Shaping a minibinder against a DUF2147 protein

The binder covers a stretch of strands and loops on a DUF2147 domain-containing protein from Methylovirgula sp. 4M-Z18, where nonpolar side chains lie among acidic ones. All structures and binding changes here are computed, not measured in the laboratory.

The target sequence is: MHESGVRRMTRTAFLAAAMTIGFVGAAQAADISGLWLNDDRDAAIEISACGNALCGHIVWLKAPLDAAGKPAQDVNNPDAASRIRPLCGLQVIADLAPQSDGTWDNGHGYDPDSGKSYTLSAQLSGPDTLDLRGYVGMKLMGETETMTRAPKDLPRCKAGAK

The starting binder, 89 residues long, is: MSALQRAKERILAAKDRESQERLAKQFVDDVFRERGLSPKVQKQIRQAAENVLIPSFLGGGGRNSFNSPKQKARRRRLLERMIAFIESQ

Computed backbone of the complex, before any changes:
Amino acid sequence: MHESGVRRMTRTAFLAAAMTIGFVGAAQAADISGLWLNDDRDAAIEISACGNALCGHIVWLKAPLDAAGKPAQDVNNPDAASRIRPLCGLQVIADLAPQSDGTWDNGHGYDPDSGKSYTLSAQLSGPDTLDLRGYVGMKLMGETETMTRAPKDLPRCKAGAK
Amino acid sequence: MSALQRAKERILAAKDRESQERLAKQFVDDVFRERGLSPKVQKQIRQAAENVLIPSFLGGGGRNSFNSPKQKARRRRLLERMIAFIESQ
């Protein structure tokens, strides 16, 4: 009766919808993963999946040693116990979440140079150009920094530093 | 030049981060003293001032970048946004 026709139409529409959903999810996750060089060209981060969001870690520093010749540390962190953490391998992005408009937002950013934290949004402005917007409070009142894809041959931080 | 614009130029003329922070706090305190602003708007202005005091995300420039043309231009843009917000209230 009428149920047999509905089941056939439901099967066809169901398969098409499932294929569409699968492709969108995979494309979004791959868009900003990888190695990114900051605007000042003195640090690189790796953006990678962490659960349903993205995380970012420092993977290269132009100046990996401090003035005493020791590995650079997180010395400006407001938490005194954290100040001995190496900058190499330090997590600087957490919980950067995909949005329905193809951007990322609601991330937690940490800047070890200032010791300050922000909310982060991200958007590709080209295939090799990533706009990171850091803000406290209203997103409009923050500022955008542009990152570029890092050269493949940048030396990466050693395993002990992460 | 308005009082807000004069305060902006004083903040931009700060020679170091400590002086900049002090002048930005003074700016915010003066705005709150001179205007009847709701607590929500006061919070938004404090947060806007925090954005001015922060160098670029992952800037890596440290103390040597404070007086760079890039950092001065960034602070001017952020201060102008904050002033436009204050004036719209």
């Amino acid at each position: 009766m009428h149920e047999s026709g509905v089941r056939r139409m439901t099967r066809t529409a169901f398969l098409a919808a499932a294929m569409t959903i699968g492709f969108v999810g995979a494309a979004q996750a791959a868009d900003i993963s990888g190695l990114w060089l900051n605007d000042d060209r003195d640090a690189a981060i790796e953006i990678s999946a962490c659960g349903n969001a993205l995380c970012g870690h420092i993977v290269w520093l132009k100046a990996p040693l401090d003035a005493a010749g020791k590995p650079a540390q997180d010395v400006n962190n407001p938490d005194a116990a954290s100040r001995i953490r190496p900058l190499c391998g330090l997590q600087v992005i957490a919980d950067l979440a995909p949005q329905s408009d193809g951007t990322w937002d609601n991330g937690h950013g940490y800047d070890p140079d200032s010791g300050k934290s922000y909310t982060l949004s991200a958007q590709l402005s080209g295939p090799d150009t990533l706009d990171l917007r850091g803000y406290v409070g209203m997103k409009l009142m923050g500022e955008t920094e542009t990152m570029t894809r890092a050269p493949k041959d940048l030396p990466r931080c050693k395993a002990g530093a992460k | 030049m308005s009082a807000l614009q004069r305060a902006k130029e004083r903040i931009l003329a700060a020679k170091d981060r400590e002086s900049q922070e002090r002048l930005a706090k003074q700016f915010v305190d003066d705005v709150f003293r001179e205007r009847g602003l709701s607590p929500k708007v006061q919070k938004q202005i404090r947060q806007a001032a925090e954005n001015v005091l922060i160098p670029s995300f992952l800037g890596g420039g440290g103390r040597n970048s404070f007086n760079s043309p890039k950092q001065k231009a960034r602070r001017r843009r952020l201060l102008e946004r904050m002033i436009a917000f204050i004036e719209s209230q």

The binder meets the target with helix 3, helix 4 and the loop between them. Each round makes swaps in the parent sequence, the best binder so far.

The first round tries F57L+L58H in the loop, and the predicted effect on binding is essentially nothing. Leucine keeps phenylalanine's contacts with target Y118 and L132, while histidine only grazes target I45, against which L58 packed. The contacts do not explain why this costs so little.

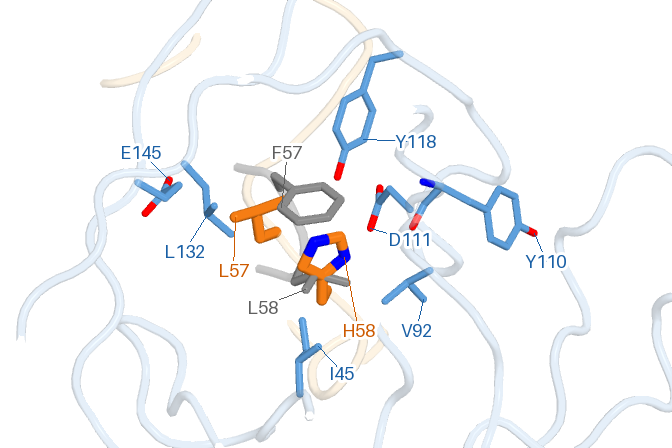
F57L+L58H near target I45, Y118 and L132, with old side chains gray, new ones orange and target residues blue. Each close-up shows one of several predicted models, with close polar atoms joined by dashes; the text goes by what most predictions agree on, which may be fewer bonds.

If N51S+L78R is tested, it should come out far behind the parent sequence. In helix 3, the short serine loses asparagine's hydrogen bond to the target V136 backbone. In helix 4, arginine keeps leucine's packing on target E143 but not G142. Either loss could matter.

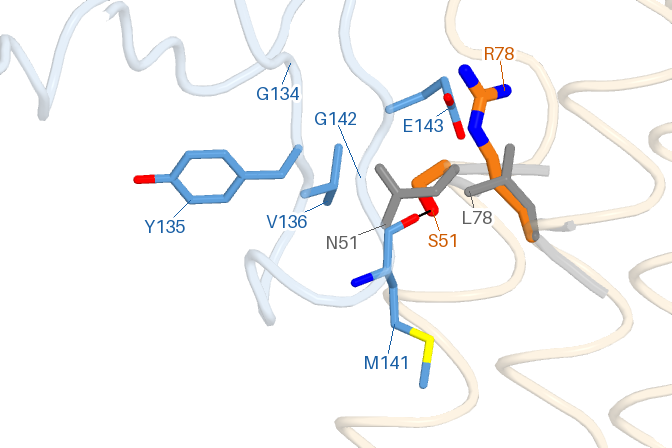
N51S+L78R beside target V136, M141, G142 and E143.

Carrying F57Y+L78F, the binder is predicted to be severely impaired. No reliable bound arrangement emerges. F57 lay among target I93, L120 and L132, where an added hydroxyl may be unwelcome, but the larger ring at 78 could equally be responsible.

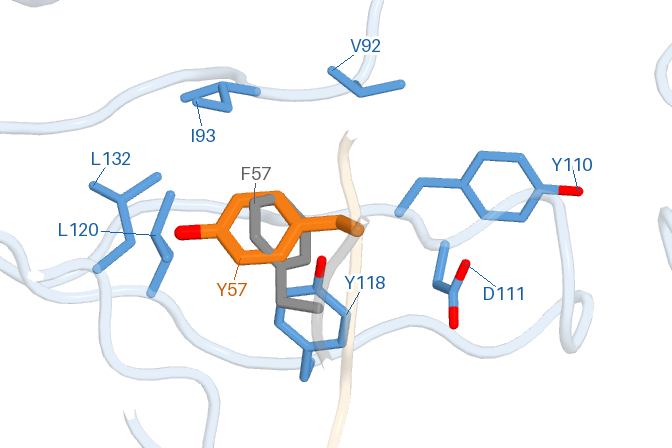
F57Y with target I93, Y118, L120 and L132.

The N51L+L78Q binder is a weaker predicted hit than the parent sequence. Leucine packs on target Y135, V136 and G142, but its side chain cannot hydrogen-bond as asparagine did. Glutamine merely brushes target E143, giving up the packing of L78.

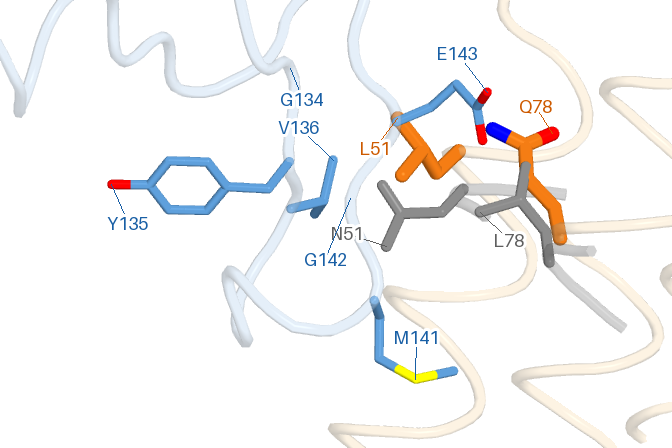
N51L+L78Q with target Y135, V136, G142 and E143.

G36K+A84R does essentially nothing to predicted binding. Neither the loop position nor the helix 4 position touches the target steadily, before or after, so the added charges have no evident partners.

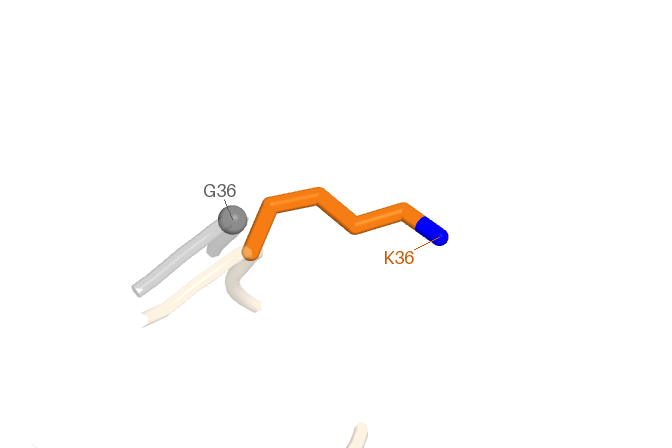
G36K, with no target residue close enough to draw.

G59W+R81K should come out ahead of the parent sequence. Glycine made only glancing contacts, whereas tryptophan packs among target I45, V92, I93, L120, L132 and M147 and hydrogen-bonds to Y118 and the Y110 backbone. In helix 4, lysine gives up arginine's salt bridge to target E143 but bonds to the L140 backbone as well as that of G142. Burying the large ring probably helps, although the swaps are not separated. Both pass into the parent sequence.

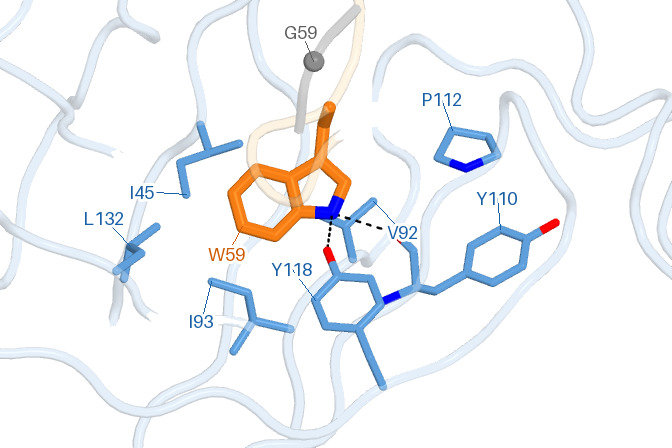
G59W among target I45, V92, Y118 and L132, with the old binder overlaid on the new pose.

With G60R+K81E, modelled binding is badly impaired, and the binder cannot be placed with confidence. Arginine may crowd the loop where glycine skirted target D42 and A43, and glutamate cannot donate lysine's hydrogen bonds to the target backbone.

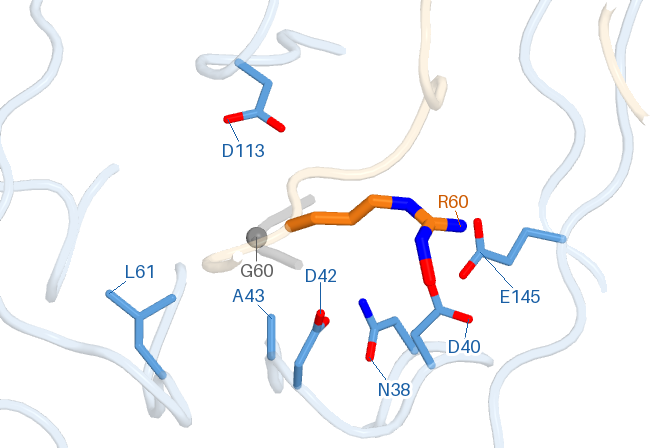
G60R near target D42, A43 and D113.

N51S+W59F gives a weaker predicted hit. Serine retains the bond to target V136 this time, but loses asparagine's packing on Y135 and V136. Phenylalanine still reaches target I45 and V92, yet lacks tryptophan's hydrogen bonds and its contacts with L120, L132 and M147, suggesting a less complete fit.

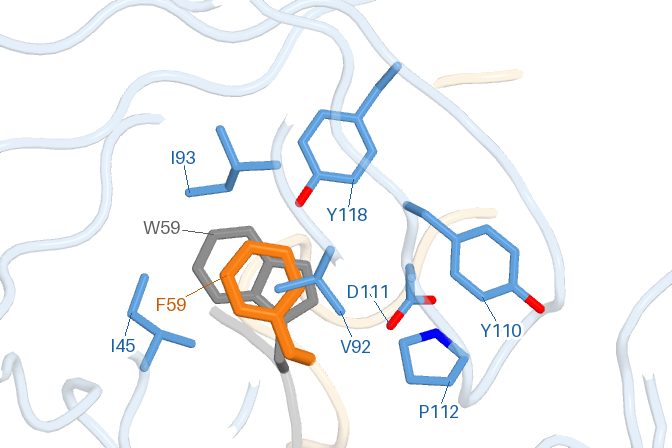
W59F with target I45, V92 and Y118.

K70T+L78E sharply reduces predicted binding, leaving no dependable pose. Threonine cannot replace the helix 4 lysine's salt bridges to target D39 and D40, and glutamate would put negative charge where leucine packed on target E143.

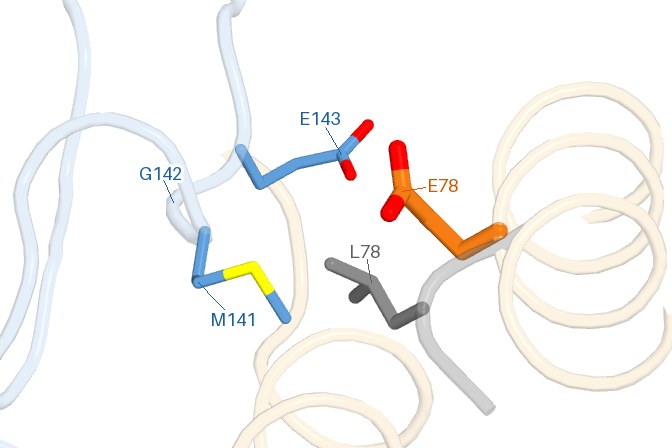
L78E beside target M141, G142 and E143.

Q47L+R63I is expected to finish far behind the parent sequence. In helix 3, leucine packs on target V136 and G137 just as glutamine did. In the loop, isoleucine loses R63's hydrogen bonds to target A63 and D113, and binder W59 loses its bond to target Y118. A disturbed loop is the likelier cause.

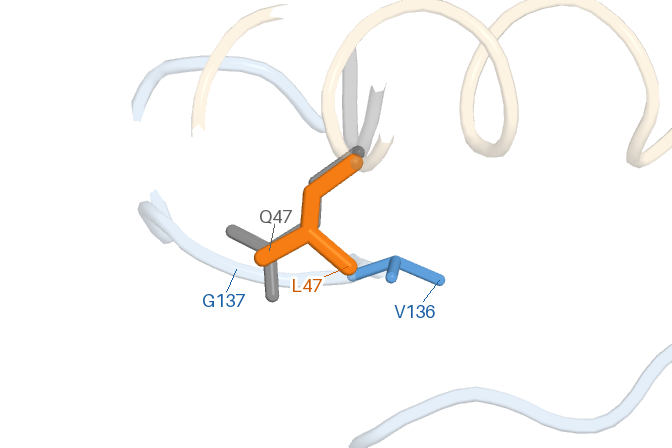
Q47L against target V136 and G137.

Carrying G61N+L78N, the binder is impaired in predicted binding. The loop trades glycine's backbone bond to target D42 for an asparagine bond to the target A63 backbone. At 78, asparagine only skims the target G142 and E143 surface that leucine covered.

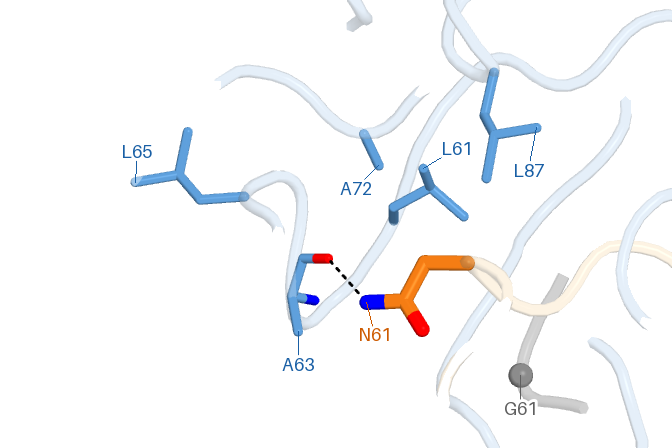
G61N near target L61, A63 and L65, with the old binder overlaid on the new pose.

The S56E+K81M binder is a much weaker predicted hit. Replacing a lightly engaged loop serine with glutamate puts like charges together at target E145. Methionine packs on target L140 and M141 but forfeits lysine's hydrogen bonds.

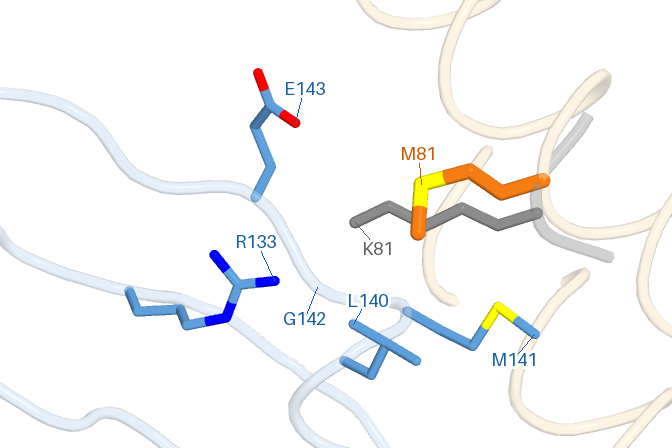
K81M with target L140, M141 and G142.

L58Y+R77W greatly reduces modelled binding. Leucine packed on target N38, L132, E145 and M147, while the bulkier tyrosine makes only fleeting contacts, perhaps because it does not fit. Tryptophan in helix 4 rests on target E143 without arginine's salt bridge.

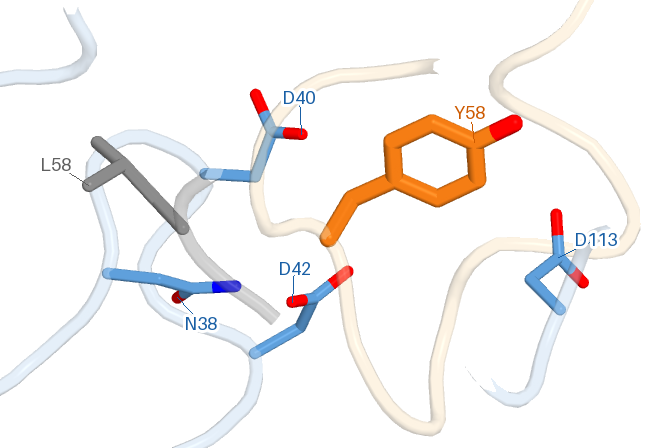
L58Y near target N38, D40 and D113, with the old binder overlaid on the new pose.

R17E+K81S should fall well behind the parent sequence. In helix 2, arginine grazed the acidic target D113, and glutamate makes no steady contact. Serine at 81 seems too short to reach the target L140 and G142 backbone as lysine does.

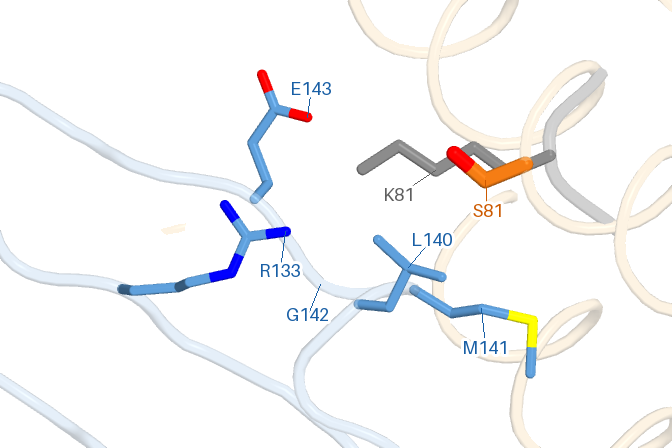
K81S near target L140, M141 and G142.

With I54A+P55F, the binder is improved in predicted binding. At the end of helix 3, alanine keeps isoleucine's contact with target K116, leaves Y118 and makes a backbone bond to S114. Proline lay on target D111 and S114, whereas phenylalanine packs on Y118, G134 and E143. The loop resettles: binder S56 bonds to target D111 and D113, and binder W59 moves onto target Y118, G134 and E145. The smaller residue may make room for this arrangement. Both swaps join the parent sequence.

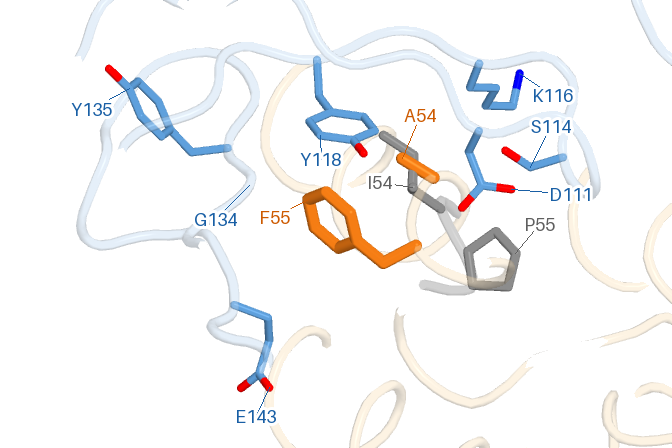
I54A+P55F with target S114, K116, Y118, G134 and E143.

W59N+K81Q yields a weaker predicted hit. Asparagine hydrogen-bonds to target N38, D40 and E145, but abandons tryptophan's packing. Glutamine keeps lysine's bond to the target L140 backbone and loses the one to G142. The new polar contacts apparently do not compensate.

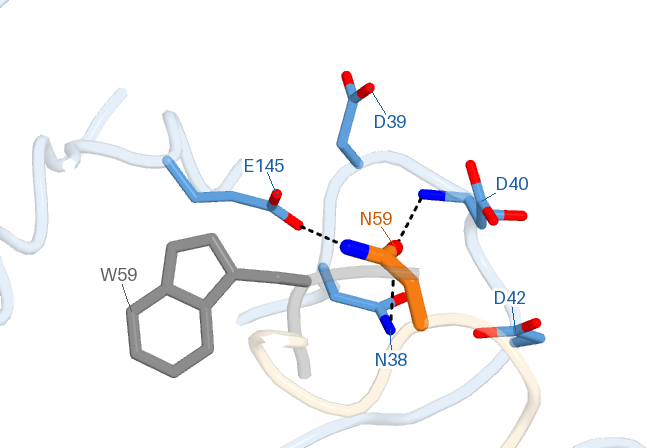
W59N near target N38, D40 and E145, with the old binder overlaid on the new pose.

A54F+K70E greatly lowers predicted binding, and the binder shifts on the target. Phenylalanine loses alanine's backbone bond to target S114 and hardly reaches K116. Glutamate removes lysine's salt bridges to target D39, D40 and E145, which would probably repel it.

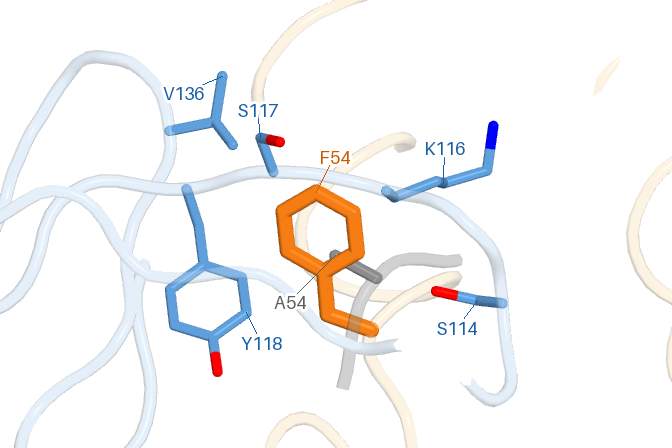
A54F near target S114, K116 and Y118.

The best design overall carries I54A+P55F+G59W+R81K. It is predicted to bind far better than the start, with a confidently modelled interface.

Its sequence is: MSALQRAKERILAAKDRESQERLAKQFVDDVFRERGLSPKVQKQIRQAAENVLAFSFLWGGGRNSFNSPKQKARRRRLLEKMIAFIESQ

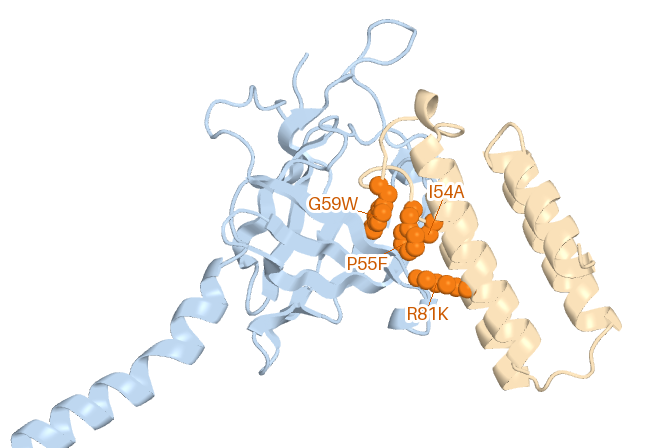
The final complex, with the target pale blue, the binder pale orange and side chains that differ from the start as orange spheres.

Because the swaps come in pairs, preferences at single positions are inferences. The predictions favor a nonpolar binder loop: F55 and W59 over target Y118 and G134, F57 against target A43, I58 and L61, and L58 on target I45. They favor a small residue at 54 alongside F55, with S56 bonding to target D111 and D113 and N51 to the target V136 backbone.

Along helix 4, they favor positive side chains at 70, facing target D39, D40 and E145, and at 77, facing target E143. Leucine suits 78, and 81 suits a long, positive hydrogen-bond donor, since every pair replacing L78 or K81 scores worse in prediction. The changes to avoid are acidic residues at 56, 70, 78 or 81, a smaller side chain in place of W59, and probably disruption of the loop from G60 to R63.